The target is a bacterial YdhG-like domain-containing protein: MTDTPKLLSGGNPQIPKGEGDGPVQAYIAAMPGWKRDVGRRLDRLIVETVPDVFKAVKWNQPFYGSPDHVWFTSFRCFTRYVQVTFFDGVDLDPVPPKASKHPRVRYFEIREDDDLDEDLMRSWIDQASRLPGEKI

Our starting antibody Fv, with each chain numbered sequentially, is: VH: EVKLVESGGGLVQPGGSLTLSCATSGFEFSLRWMYWVRQTPEKRLEWVAYISYTGDSTYYSDAVKGRFTISRDNAKNTLFLQMSRLKSEDTAVYYCARFRTYYEDYWGQGTSVTVSS VL: DVVMTQTPLSLPVSLGDQASISCRSSQSLLLSNGNNYLHWYLQKPGQSPKLLIYKASNRASGVPDRFSGSGSGTDFTLKISRVEAEDLGVYFCSQDLTLRTVTFGGGTKLEIK

Folding the sequences together gives this model.
């Protein structure tokens, strides 16, 4: 990751695929405006909840899971929100409110004026990390 | 304000049937996994059944499997427990519960079921 | 099912005493994510149970700091540094290691001598 990463549609940073914290921090550093703080908060909540979590950047977004490439969550930028993906979302309580075309996946959208409920987010991360996850 | 209100308890003979209801309000019921938990006269807490947010998946403790049916009506924000072939061991206060967010579990006030001849 | 064993079943105290309640599980509640899935509830007289401590040592919102939880794996302890009248009731440990299935200990009644 060199100079200023290119921003794709929705302002999503283009970061080459890579494993570990480095590529994820490069993605977060490239997140535009208010979304960067959201990215830092999400990463911190995930690490605090799952201390030895494995990280990667795939498909221009951070993924969190295990070295076997089994993932429980990811996030990315859209024009008006940061979207958090839960791959076993239907097994979370509460179920994240936004459905996906994929029957098990649920989304949560974080918008600029939202007061992020960190307790709820920690709970979702905790639950998701105990579920089977998605091998990708 | 989150409210869980159980009803339908009462005195019933062994072998009888009873249906419990839990009226809910103050939260998005259709996004929540829901539970029935009972407290015996000896004050022991036992999970009875839980149900997925759609109602498509249901789970039962061994003590009630095959005799009780958990269900929900998301349009009416109501949880149900249909109990059949009741035994004296089923005598308890039955709670409707919404577990886990980290810091908030909600339990109703309970409805009493007594199975006695 | 994971079996939860609480001791003592009854704990008579004087107000201001320290109280200590033990919970032992039939299998480790420490998951590979580093967390212990052991929780504590208080049921005051005439009320439903209320969450007190989650994941072994974290106080739920509004719980006074005289309550503390400790332990890991199979052995857990709840301590009350100075018992007050509002602390009287039945204490339960619980586990949700596999996420949805919850089992409870037998309860410990905290009561005045």
């Amino acid at each position: 990751m060199t100079d200023t990463p290119k921003l794709l549609s929705g302002g999503n940073p283009q970061i080459p695929k890579g494993e570990g914290d480095g590529p994820v921090q490069a993605y977060i550093a490239a997140m535009p405006g208010w979304k960067r703080d959201v990215g830092r908060r999400l990463d911190r909540l995930i690490v605090e909840t799952v201390p030895d979590v494995f990280k990667a950047v795939k498909w221009n977004q951070p993924f969190y899971g295990s070295p076997d490439h089994v993932w429980f969550t990811s996030f990315r930028c859209f024009t008006r929100y940061v979207q958090v993906t839960f791959f076993d979302g239907v097994d979370l309580d509460p179920v994240p409110p936004k459905a996906s075309k994929h029957p098990r996946v649920r989304y949560f959208e974080i918008r600029e004026d939202d007061d992020l409920d960190e307790d709820l987010m920690r709970s979702w991360i905790d639950q998701a990390s105990r579920l089977p996850g998605e091998k990708i | 304000e989150v409210k869980l209100v159980e009803s339908g308890g009462g005195l019933v003979q062994p072998g009888g049937s009873l249906t419990l209801s839990c009226a809910t309000s103050g939260f998005e019921f259709s996004l929540r996994w829901m539970y029935w938990v009972r407290q015996t006269p000896e004050k022991r807490l036992e999970w009875v059944a839980y149900i997925s947010y759609t109602g498509d998946s249901t789970y039962y403790s061994d003590a009630v499997k095959g005799r009780f049916t958990i269900s929900r009506d998301n349009a009416k924000n109501t949880l149900f427990l249909q109990m059949s072939r009741l035994k004296s061991e089923d005598t308890a206060v039955y709670y409707c519960a919404r577990f886990r967010t980290y810091y908030e579990d909600y339990w109703g006030q309970g409805t009493s079921v007594t199975v006695s001849s | 099912d994971v079996v939860m064993t609480q001791t003592p079943l009854s704990l008579p105290v004087s107000l201001g005493d320290q109280a200590s309640i033990s919970c032992r599980s039939s299998q480790s509640l420490l998951l590979s994510n580093g967390n212990n899935y052991l929780h504590w509830y208080l049921q005051k007289p005439g009320q439903s149970p209320k969450l007190l401590i989650y994941k072994a040592s974290n106080r739920a919102s509004g719980v006074p700091d005289r309550f503390s939880g400790s332990g890991s794996g199979t052995d857990f302890t709840l301590k009350i540094s100075r018992v007050e009248a509002e602390d009287l009731g039945v204490y339960f440990c619980s586990q949700d290691l596999t996420l949805r299935t919850v089992t409870f200990g037998g309860g410990t009644k905290l009561e005045i001598k």

Every structure and every effect on binding here is a computed prediction, not a measurement.

We begin with heavy R32Y + Y53H. Arg32 touches target Pro94 and salt-bridges Asp93, while Tyr53 rests on Val90 and Val95. This variant should bind about as well as the starting antibody, which remains our working design. The new rings reach only Pro94 and Val95, respectively, so the salt bridge and the Val90 contact appear dispensable here.

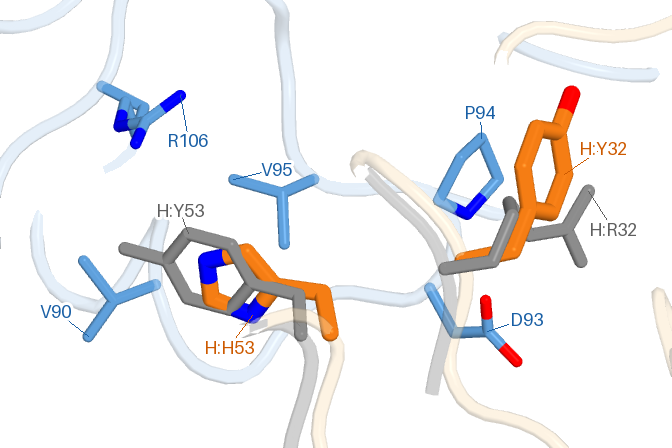
Heavy R32Y + Y53H near target Val90, Asp93, Pro94 and Val95, with old side chains gray, new ones orange and target residues blue. Each close-up shows one of several predicted models, with close polar atoms joined by dashes; the text counts only contacts that most of the models share.

Next is heavy Y53R + light Y37W. Heavy Tyr53 covers those two valines; light Tyr37 hydrogen-bonds to target Asp126 and lies against it and Arg130. The pair probably impairs binding severely. No reliable pose emerges, so we can only guess that a charge beside the valines, or a bulkier ring at 37, fits poorly.

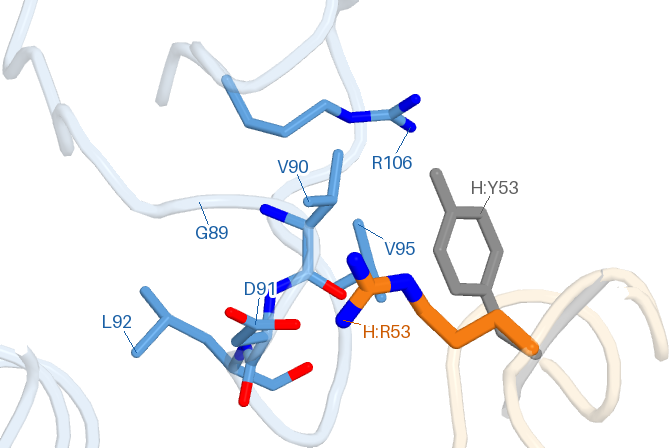
Heavy Y53R, laid onto the earlier pose, near target Val90 and Val95.

Now take heavy Y53L + Y102R + light Y37R. Along with the same two tyrosines, this replaces heavy Tyr102, which contacts target Ser123 and Asp126. Once these mutations are introduced, the predicted interaction weakens sharply. The pose is again uncertain, though two added arginines might be repelled by target Arg122 and Arg130.

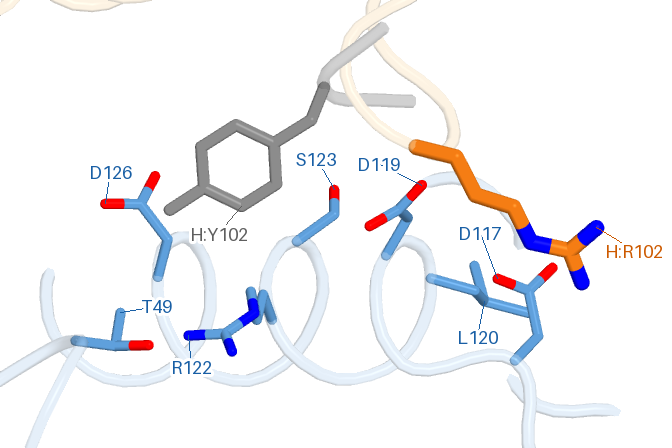
Heavy Y102R, laid onto the earlier pose, near target Asp119, Arg122, Ser123 and Asp126.

Heavy Y102S + light L99Y changes that Tyr102 and light Leu99, which nestles against target Gln127 and Leu131. This binder is expected to underperform the working design badly. Ser102 hydrogen-bonds to the Asp119 backbone, and Tyr99 keeps only Leu131. Heavy Arg100 now lies near target Arg130, so repulsion may add to the lost packing.

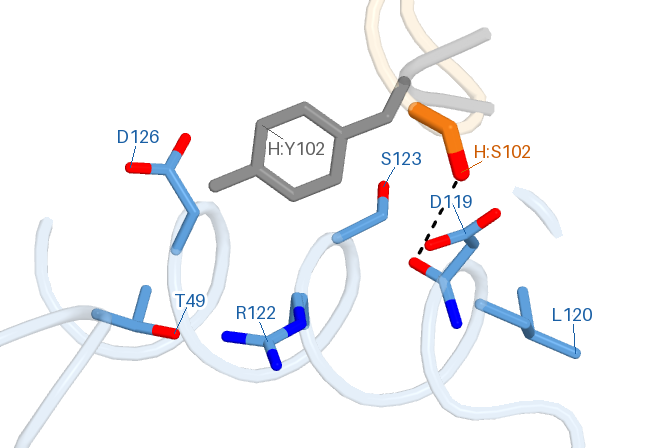
Heavy Y102S near target Asp119, Ser123 and Asp126.

In heavy Y102M + light N35Y + Y37D, we revisit Tyr102 and Tyr37 and replace light Asn35, which hydrogen-bonds to the target's Thr49 backbone. Predicted binding is essentially unaffected, and the working design stays. Met102 packs against Asp119 and Ser123. Tyr35 finds no stable partner, but light Asn33 takes over Thr49. Asp37 salt-bridges Arg130 as light Asp96 lets go, so these exchanges may cancel out.

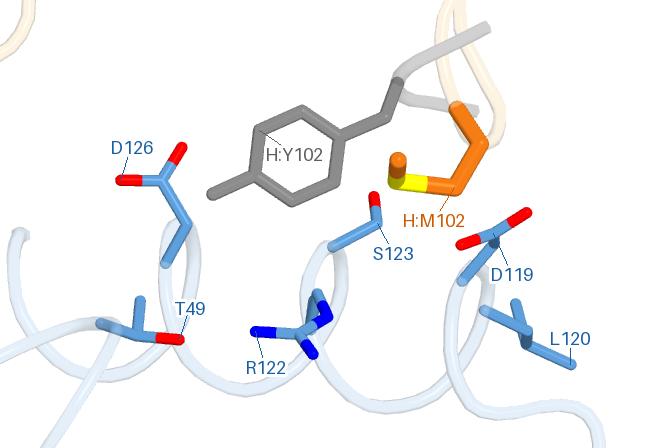
Heavy Y102M near target Asp119, Ser123 and Asp126.

Consider heavy R32E + W33H + light K55R. Heavy Arg32 pairs with target Asp93, and light Lys55 with Asp126. Heavy Trp33 lies on Asp91 and Asp93 and hydrogen-bonds to Asp93 and the Leu92 backbone. The variant should bind far less tightly. It docks differently, with His33 at Asp88, Arg104 and Pro132, and Arg55 at Asp93. Placing a negative charge by Asp93 while shrinking the tryptophan plausibly undermines the original pose.

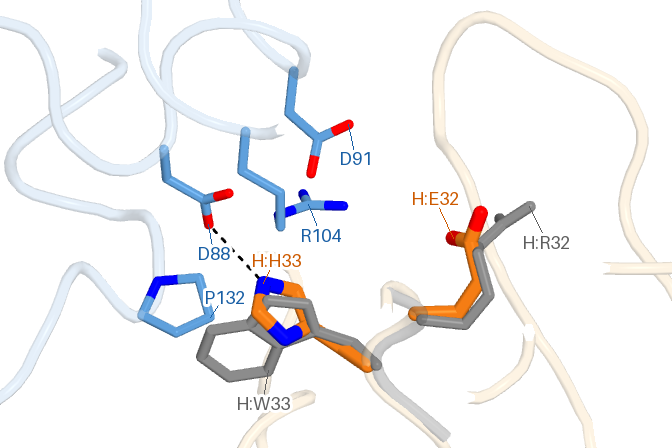
Heavy R32E + W33H near target Asp88, Arg104 and Pro132, with the old binder laid onto the new pose.

We turn to heavy L31Y + R100G + Y103F. Leu31 shares a backbone hydrogen bond with target Val95, Arg100 only grazes Asp93, Pro94 and Ser123, and Tyr103 touches Asp119. These mutations probably improve binding, and they become the working design. Tyr31 keeps its backbone bond and adds packing on Val95 and Pro97, a nonpolar surface suited to a ring. Gly100 bonds to Ser123 through its backbone, and Phe103 holds Asp119. Shedding an underused arginine may also help, but we cannot divide the credit.

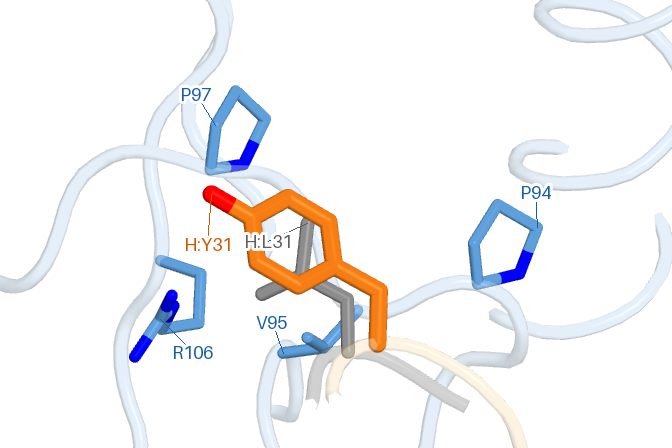
Heavy L31Y near target Pro94, Val95 and Pro97.

On this background comes heavy W33S + light Y37F, replacing the rings against target Asp91 and Asp93, and against Asp126 and Arg130. With both in place, the modelled interaction weakens greatly. Ser33 keeps just the backbone bond to Asp93, and Phe37, lacking a hydroxyl, loses Asp126. Light Arg100 also releases Asp91 and Gln127, suggesting that the disruption spreads.

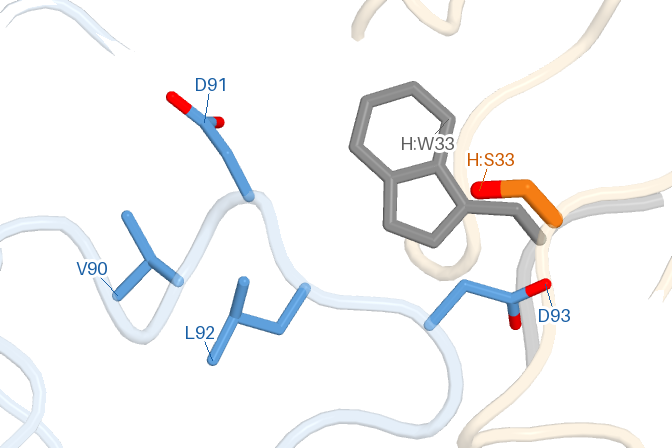
Heavy W33S near target Asp91, Leu92 and Asp93.

Heavy F103L + light Y37R alters the phenylalanine on target Asp119 and the tyrosine spanning Asp126 and Arg130. This binder is predicted to fall far short of the working design. Leu103 makes no lasting contact. Arg37 salt-bridges Asp126, but light Lys55 loses that partner, and the new positive charge sits beside Arg130, probably at a cost.

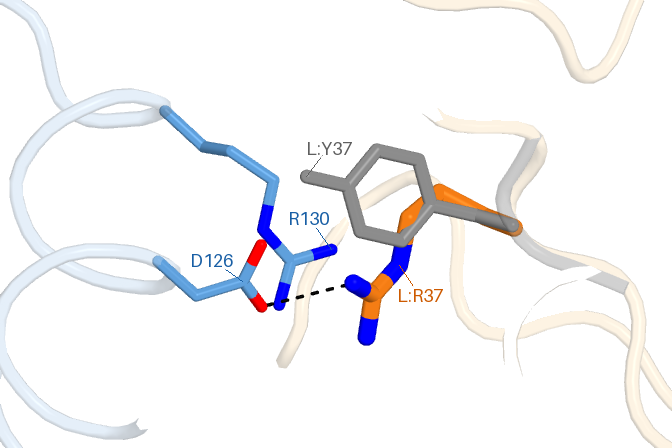
Light Y37R near target Asp126 and Arg130.

Next we have light D96Q + L99Q. Asp96 salt-bridges target Arg130, and Leu99 contacts Gln127, Arg130 and Leu131. Under this variant, binding is expected to be disfavoured. Both glutamines hydrogen-bond to Arg130, the first through its backbone, but the salt bridge and Leu131 packing disappear. Neutral amides seem a poor exchange for a charge and a hydrophobic contact.

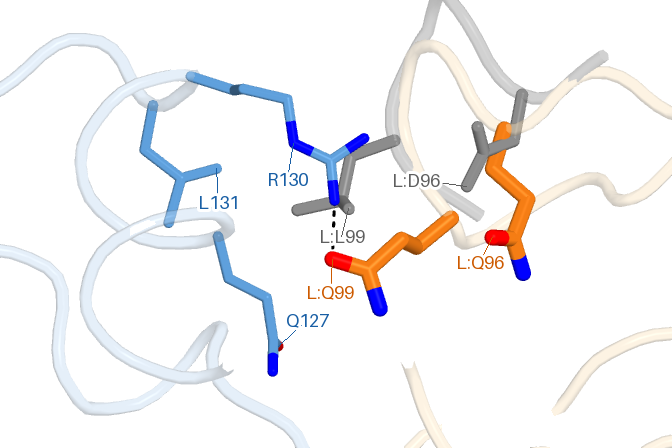
Light D96Q + L99Q near target Gln127, Arg130 and Leu131.

Then comes heavy F99K + G100Y + light Y37F. Heavy Phe99 brushes target Asp93, Gly100 bonds to Ser123, and light Tyr37 bonds to Asp126. The variant should bind less tightly than the working design. Lys99 gains no salt bridge, Tyr100 trades Ser123 for packing on Leu120, and Phe37 touches only Arg130. The lost hydrogen bonds may outweigh the added packing.

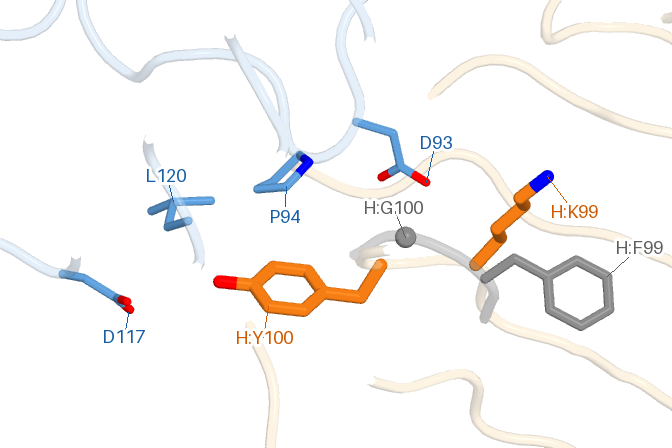
Heavy F99K + G100Y near target Asp93 and Leu120.

Heavy F99T + Y102F + light Y37L replaces Phe99 at target Asp93, Tyr102, now hydrogen-bonded to Arg130, and Tyr37 at Asp126. This probably impairs binding heavily. Thr99 gains a bond to Asp93, but Phe102 merely skims Arg122 and Leu37 keeps only Arg130. Removing both tyrosine hydroxyls likely leaves this charged helix short of polar partners.

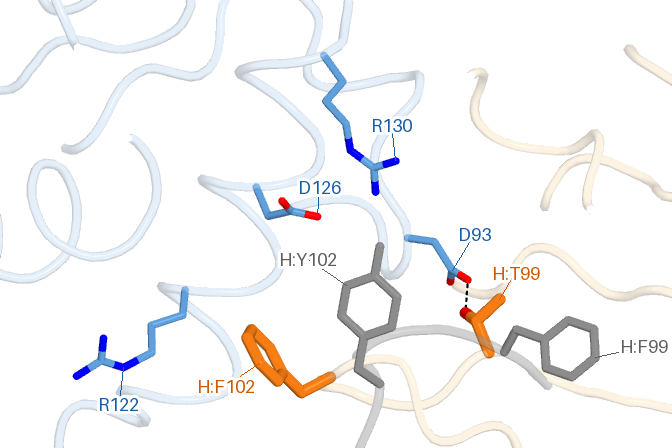
Heavy F99T + Y102F near target Asp93, Arg122, Asp126 and Arg130.

With heavy Y31L + light Y37L, we change the tyrosines on target Val95 and Pro97, and on Asp126 and Arg130. Once they are replaced, the computed interaction weakens. Heavy Leu31 holds Val95 but misses Pro97, while light Leu37 hardly reaches Arg130, and light Asn33 loses Ser129. The leucines apparently cover too little surface.

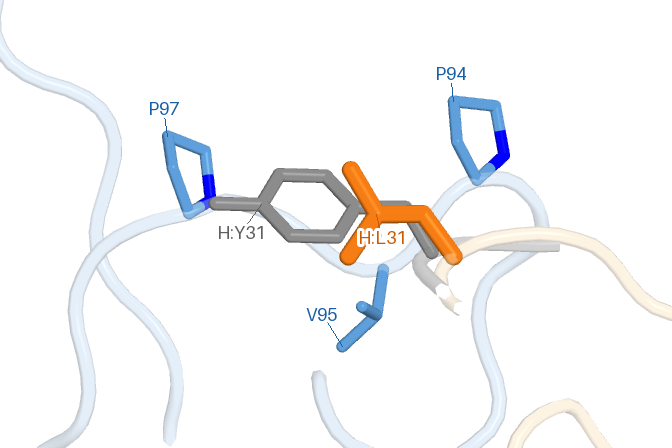
Heavy Y31L near target Pro94, Val95 and Pro97.

Now consider heavy T101N + light L31H. Heavy Thr101 rests on target Ser123, and light Leu31 on Arg130. This binder is predicted to outbind the working design, and it takes over. His31 preserves the Arg130 contact, while Asn101 hydrogen-bonds to Asp126, Arg130 and the Ser123 backbone. An amide, both donor and acceptor, suits these opposite charges and may explain the gain, though neither mutation is tested alone.

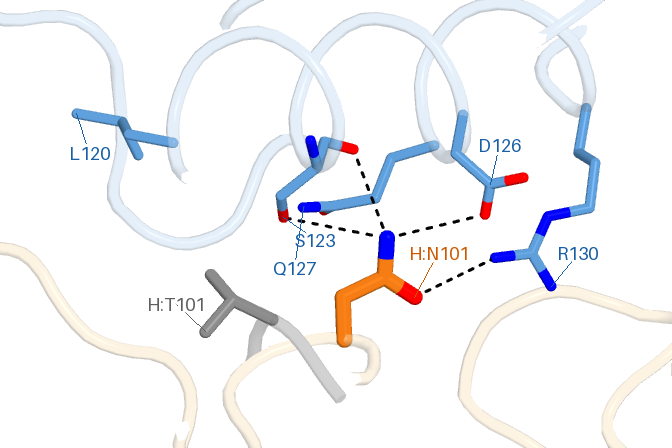
Heavy T101N near target Ser123, Asp126 and Arg130.

The best design carries heavy L31Y + R100G + T101N + Y103F + light L31H and is predicted, with a confidently modelled interface, to bind far better than the start: VH: EVKLVESGGGLVQPGGSLTLSCATSGFEFSYRWMYWVRQTPEKRLEWVAYISYTGDSTYYSDAVKGRFTISRDNAKNTLFLQMSRLKSEDTAVYYCARFGNYFEDYWGQGTSVTVSS VL: DVVMTQTPLSLPVSLGDQASISCRSSQSLLHSNGNNYLHWYLQKPGQSPKLLIYKASNRASGVPDRFSGSGSGTDFTLKISRVEAEDLGVYFCSQDLTLRTVTFGGGTKLEIK

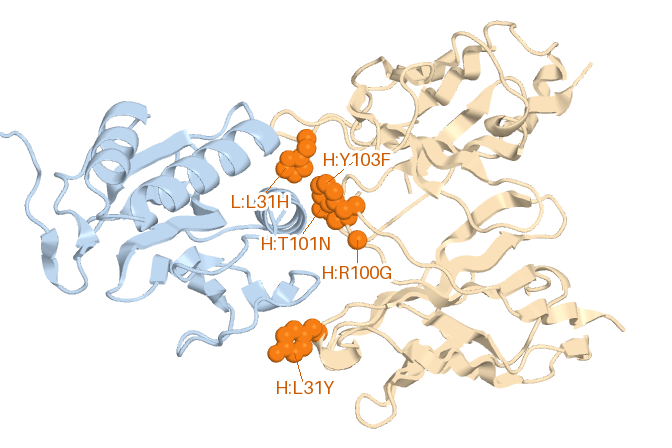
The final complex, with the target pale blue, the binder pale orange and side chains that differ from the start as orange spheres.

So what does this target want? Along its loop from Val90 to Pro97, the predictions favour aromatic cover from heavy Tyr31, Trp33 and Tyr53, with backbone bonds to Asp93 and Val95. Along its helix from Asp119 to Arg130, they favour heavy Gly100, Asn101 and Phe103, plus charge partners: light Lys55 for Asp126 and light Asp96 for Arg130. Light Leu99 supplies nonpolar contact with Leu131. Light position 37 fares best with a side chain that can bond to Asp126 or Arg130 without adding positive charge, meaning tyrosine or, in one combination, aspartate.

The predictions argue against shrinking heavy Trp33, crowding target Arg130 with positive charge, and stripping its neighbourhood of polar partners. Since every step combines mutations, each of these preferences remains an inference.